# Variants of a minibinder against RsbW

The target is the serine/threonine-protein kinase RsbW from Desulfoluna.

Target sequence: MTHFAVTKKNDGLEINMQASLALVDRAVDEVTVFCRERGISRSLFAIVITMREGLTNAVRHGASLSPDSPVRFSIFLTDDTIHMEFEDKGPGFDWQTMIDTQAASDSEGGRGIEIMRKYCHNMAYSKRGCRLHLSIRISGEDLD

Starting binder: PEPPITPAEKQRNYDRIRELGRNLGATEEDLEILVEAIIKSGSDRYHRQVLRFLEYFNRKFRPQ

The predicted pose of the binder on its target:
């Protein structure tokens, strides 16, 4: 089934979608609305640019298996910190090497890691899957 | 297939990226980080993708 499904929670949002680059803009649109509803404005740029890089990477990995491969994204706000998670079913991405390496490859995925390092307070990687967790600390001026 | 972005075009595009980012609430530090990433990438494709993304966002989510 072709799908793009959004599940809204009190301070969270989950998106389940196909591994399709065409759906990335829709996902970012949903997150932008989520952020603005909560008064997040100054950090919005960092959140959406980081989200785009992480989600594009997850989609590329998932699509390597099939265009129907699932990609899962979640975002939630807790204790003045935005948390984002990206998960795909691809062959496994070596996030640890990408996070540890300063020299980016010619691929756009390598450039995305540099942006993530600049904005993210914390980055964590799951060994078993293609799951990446990012956090971005929100300044007090961004909150209601 | 798209032609290479000329150096003069790149400079105009960096200025445009800064303008579009400011409209979305980016600080000058944010804009420096982004433009540096584009420059270090050496990738015209990445350059175009970032510009198109910011243009899309400005049309859809104007801050005023």

All structures and binding outcomes here are computed predictions, untested by experiment.

## 1. Position 56

The first mutant swaps Y to R at position 56, in binder helix 3, where tyrosine lies against target D25 and D29 and hydrogen-bonds to D29. Its predicted classification is strongly affinity-enhancing, and it becomes the running best. Arginine forms salt bridges with both aspartates, suggesting that this acidic patch suits a positive charge better than a ring.

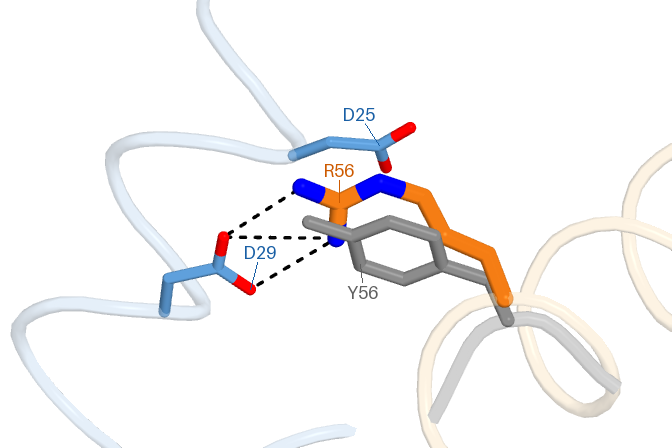
Y to R at position 56 beside target D25 and D29, with the old side chain gray, the new one orange and target residues blue. Each close-up shows one of several predicted models, with close polar atoms joined by dashes; the text counts only contacts that most of the models share.

## 2. Positions 34, 57 and 62

This mutant combines L to V at position 34 (helix 2, touching target F45), F to L at position 57 (helix 3, touching target V28, T32 and V48) and R to P at position 62 (a loop, without lasting contact). Predicted binding improves greatly, and all three swaps are kept. Binder V34 adds target I115, L57 gives up target T32, and P62 stays free. Binder L24 and L54 gain contacts with target F45, and binder Q49 with target R52. Smaller side chains may let the helices seat better, but no single swap can be credited.

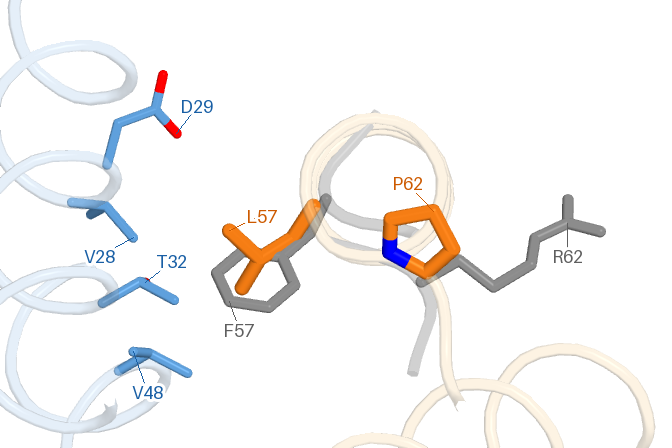
F to L at position 57 and R to P at position 62, with target V28, T32 and V48.

## 3. Positions 24, 33 and 61

The swaps are L to Q at position 24 (helix 1, packed and backbone-bonded to target F45), I to M at position 33 (helix 2, touching target I115 and K118) and F to Y at position 61 (a loop, covering target D29, T32, V33 and R36). With these introduced, predicted affinity falls sharply. No reliable bound arrangement emerges, so contacts cannot explain the loss.

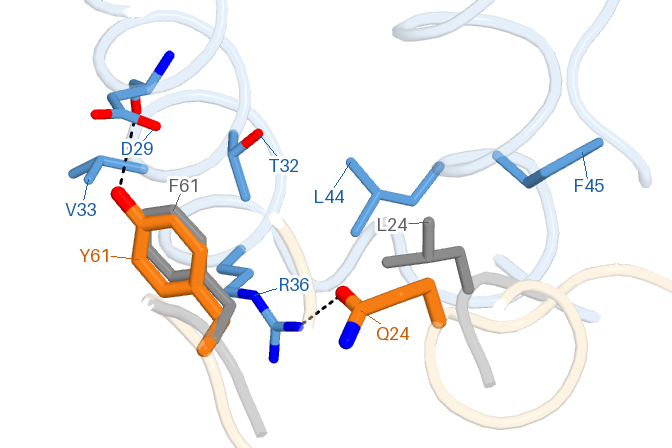
F to Y at position 61 and L to Q at position 24, with target D29, R36 and F45.

## 4. Positions 45, 53 and 54

Helix 3 receives R to E at position 45 (grazing target E108), F to H at position 53 (against target V28, V48, I49 and R52) and L to Y at position 54 (against target F45). The predicted classification is strongly affinity-reducing. Binder E45 makes no stable contact, H53 hydrogen-bonds to target R52 but leaves V28 and I49, and binder Y54 stays on target F45. Binder L24 and Q49 lose their contacts. Poorer hydrophobic packing is a plausible cause, though the swaps are not separated.

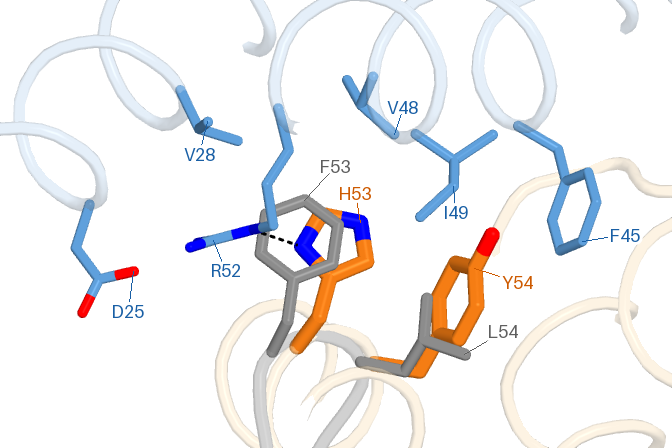
F to H at position 53 and L to Y at position 54, with target V28, F45, I49 and R52.

## 5. Position 54

Here L to R at position 54 replaces a leucine resting on target F45. Predicted binding worsens greatly. The binder cannot be placed with confidence; a charged group probably fits poorly beside this exposed aromatic ring.

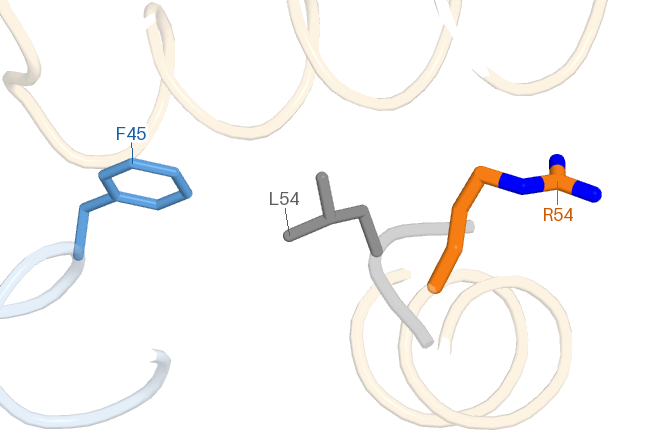
L to R at position 54, with target F45.

## 6. Positions 30, 34 and 57

This mutant carries D to A at position 30, V to F at position 34 and L to M at position 57. Binder D30, in helix 2, touches target F45, hydrogen-bonds to Y119 and pairs with K118. The valine meets target F45 and I115, and the leucine V28 and V48. With the swaps introduced, predicted affinity holds steady. Alanine keeps only target Y119, while phenylalanine adds I49 and methionine adds T32. The extra packing may offset losses that include hydrogen bonds from binder L24 and Q49.

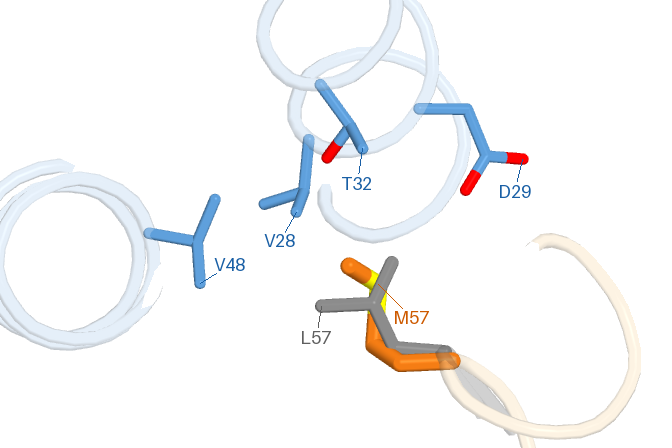
L to M at position 57, with target V28, T32 and V48.

## 7. Position 61

The swap F to L at position 61 replaces the ring covering target D29, T32, V33 and R36. The predicted classification is affinity-reducing. Leucine merely brushes target R36 and seems too small to span this surface.

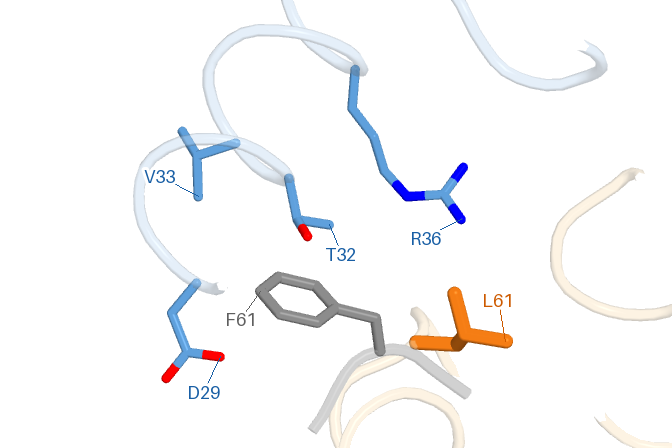
F to L at position 61, with target D29, T32, V33 and R36.

## 8. Position 64

At the binder's C terminus, Q to R at position 64 replaces a glutamine that skims target R36. Predicted binding holds. Arginine finds no lasting partner, consistent with a tail that contributes little.

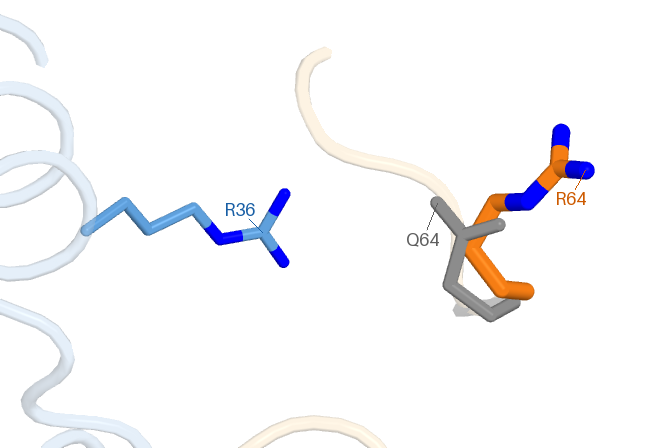
Q to R at position 64, with target R36.

## 9. Position 61

This mutant has only F to Y at position 61, the ring over target D29, T32, V33 and R36. With it introduced, predicted affinity is essentially unchanged. Tyrosine loses target V33 but hydrogen-bonds to D29, so either ring appears to serve. The loss in mutant 3 therefore more likely involves binder position 24 or 33.

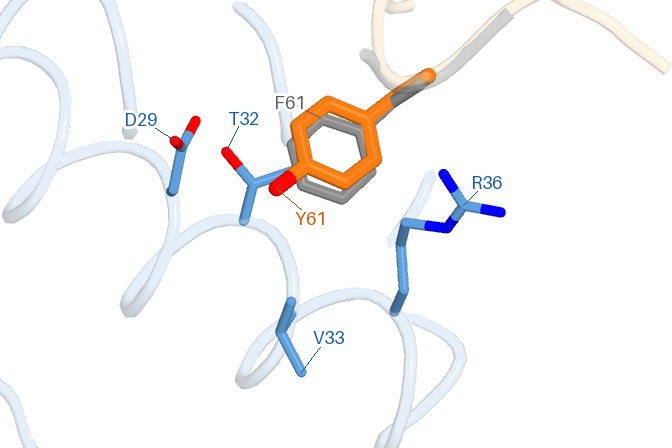
F to Y at position 61, with target D29, T32, V33 and R36.

## 10. Positions 29, 37 and 61

Two helix 2 swaps, E to L at position 29 (salt-bridged to target K118) and A to K at position 37 (grazing target R111), join F to V at position 61 (on the target patch around T32). The predicted classification is strongly affinity-reducing. Lysine leans on target R111, but leucine and valine disengage, and binder R56 loses its bridge to target D25. Given mutant 7, the missing ring probably explains part of the drop.

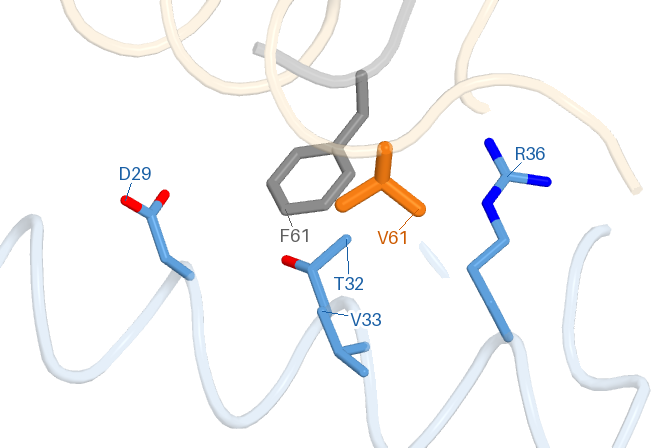
F to V at position 61, with target D29, T32, V33 and R36.

## 11. Position 60

In helix 3, K to H at position 60 replaces a lysine salt-bridged to target D29. Modelled binding holds. Histidine hydrogen-bonds to the same aspartate, suggesting that the charge pair is dispensable.

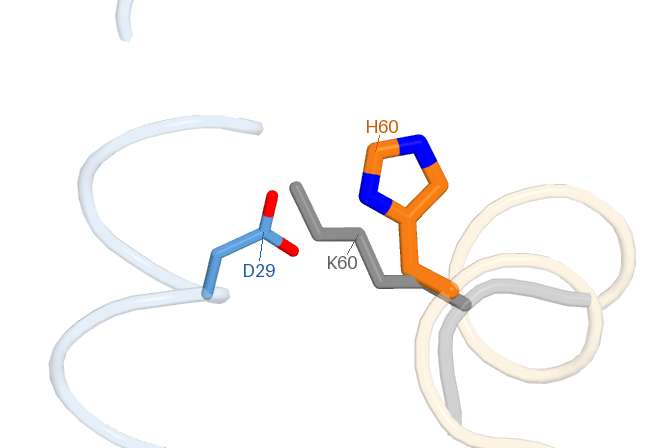
K to H at position 60, with target D29.

## 12. Position 60

The swap K to E at position 60 reverses the charge of the lysine paired with target D29. With it introduced, predicted affinity stays about level. Glutamate sits near that aspartate despite their like charges, so this position probably carries little weight.

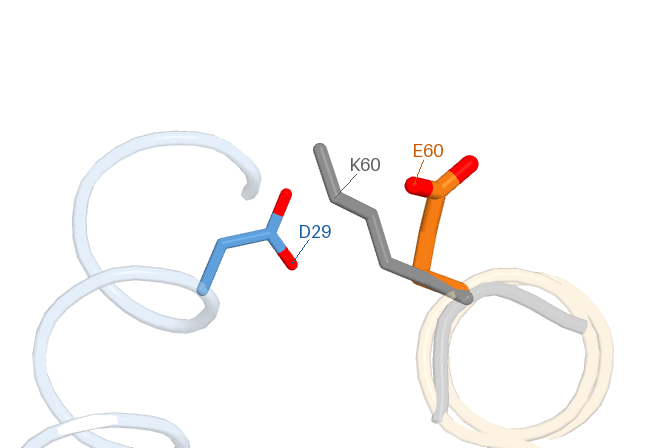
K to E at position 60, with target D29.

## 13. Positions 29, 41 and 49

The swaps are E to R at position 29 (paired with target K118), S to A at position 41 (helix 2, touching target R111) and Q to E at position 49 (helix 3, hydrogen-bonded to target R52). The predicted classification is affinity-neutral. Glutamate bridges target R52 and R60, alanine keeps R111, and arginine faces the positive K118. The electrostatic gain and penalty may cancel.

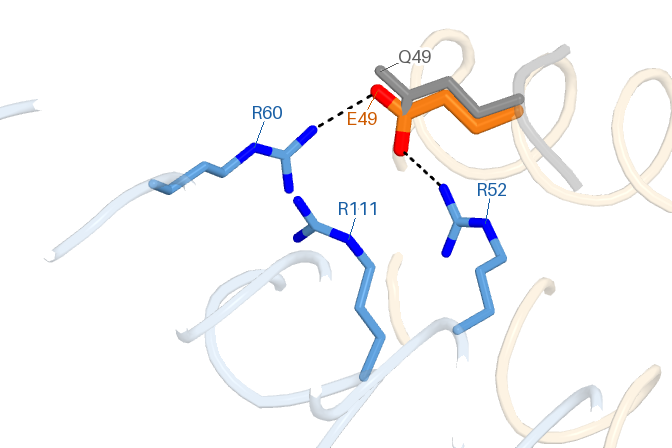
Q to E at position 49, with target R52, R60 and R111.

## 14. Position 41

Here S to D at position 41 replaces the serine against target R111. Predicted binding holds. Aspartate adds a salt bridge to that arginine, and binder Y46 hydrogen-bonds to the backbone of target G112. The contacts do not explain why no benefit follows.

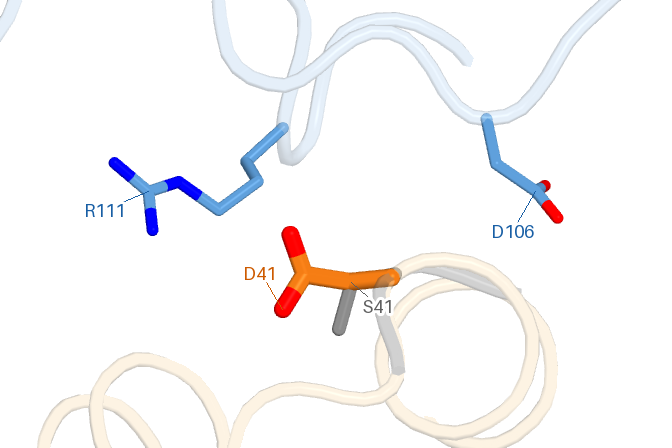
S to D at position 41, with target D106 and R111.

## 15. Position 53

The swap F to M at position 53 replaces the ring lying among target V28, V48, I49 and R52. With it introduced, predicted affinity falls. Methionine reaches only target I49 and R52. Like histidine in mutant 4, it covers less of the patch, which appears to prefer a broad, nonpolar ring.

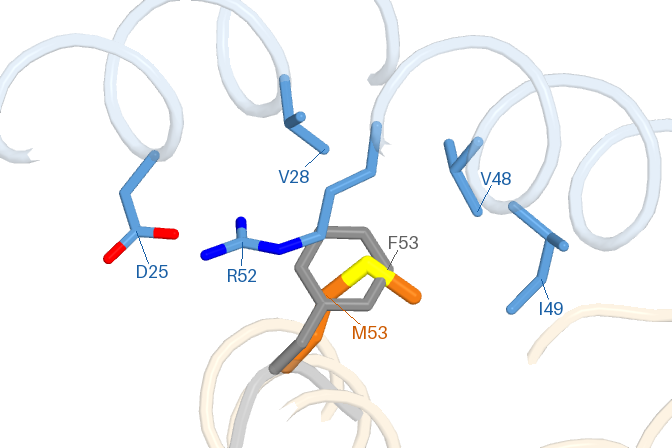
F to M at position 53, with target V28, V48, I49 and R52.

## 16. Position 30

This mutant swaps D to Q at position 30, where aspartate touches target F45, hydrogen-bonds to Y119 and pairs with K118. The predicted classification is affinity-enhancing, and it becomes the running best. Glutamine gives up the salt bridge but keeps both target rings, with a backbone hydrogen bond to Y119, and binder L31 now reaches target F45. A neutral side chain may sit more comfortably beside these aromatics.

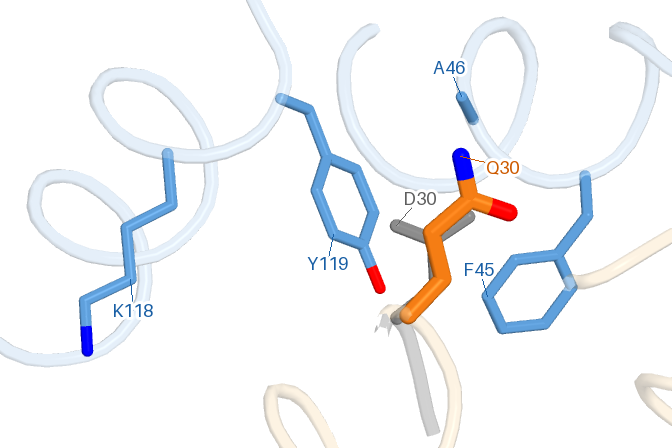
D to Q at position 30, with target F45, K118 and Y119.

## What the predictions favor

The best design is mutant 16, predicted to bind far better than the start. It carries Q30, V34, R56, L57 and P62.

Final binder: PEPPITPAEKQRNYDRIRELGRNLGATEEQLEIVVEAIIKSGSDRYHRQVLRFLERLNRKFPPQ

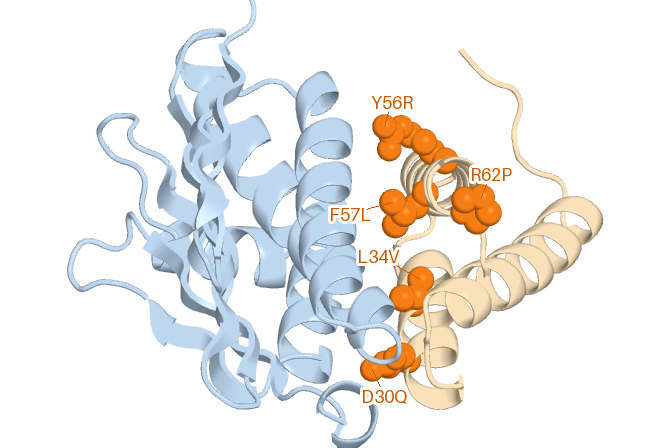
The final complex, with the target pale blue, the binder pale orange and side chains that differ from the start as orange spheres.

The predictions favor phenylalanine at binder position 53, over target V28, V48 and I49, and phenylalanine or tyrosine at position 61, near target T32 and R36. They favor arginine at position 56 to engage target D25 and D29. Around target F45, they prefer uncharged neighbors, including binder L24, Q30 and L54. The smaller binder residues V34 and L57 are supported only as a set with P62.

Charge pairs from binder positions 41 and 60 appear to add little, and position 64 tolerates arginine. The swaps to avoid are those that put a nonaromatic side chain at position 53 or 61, or arginine at position 54.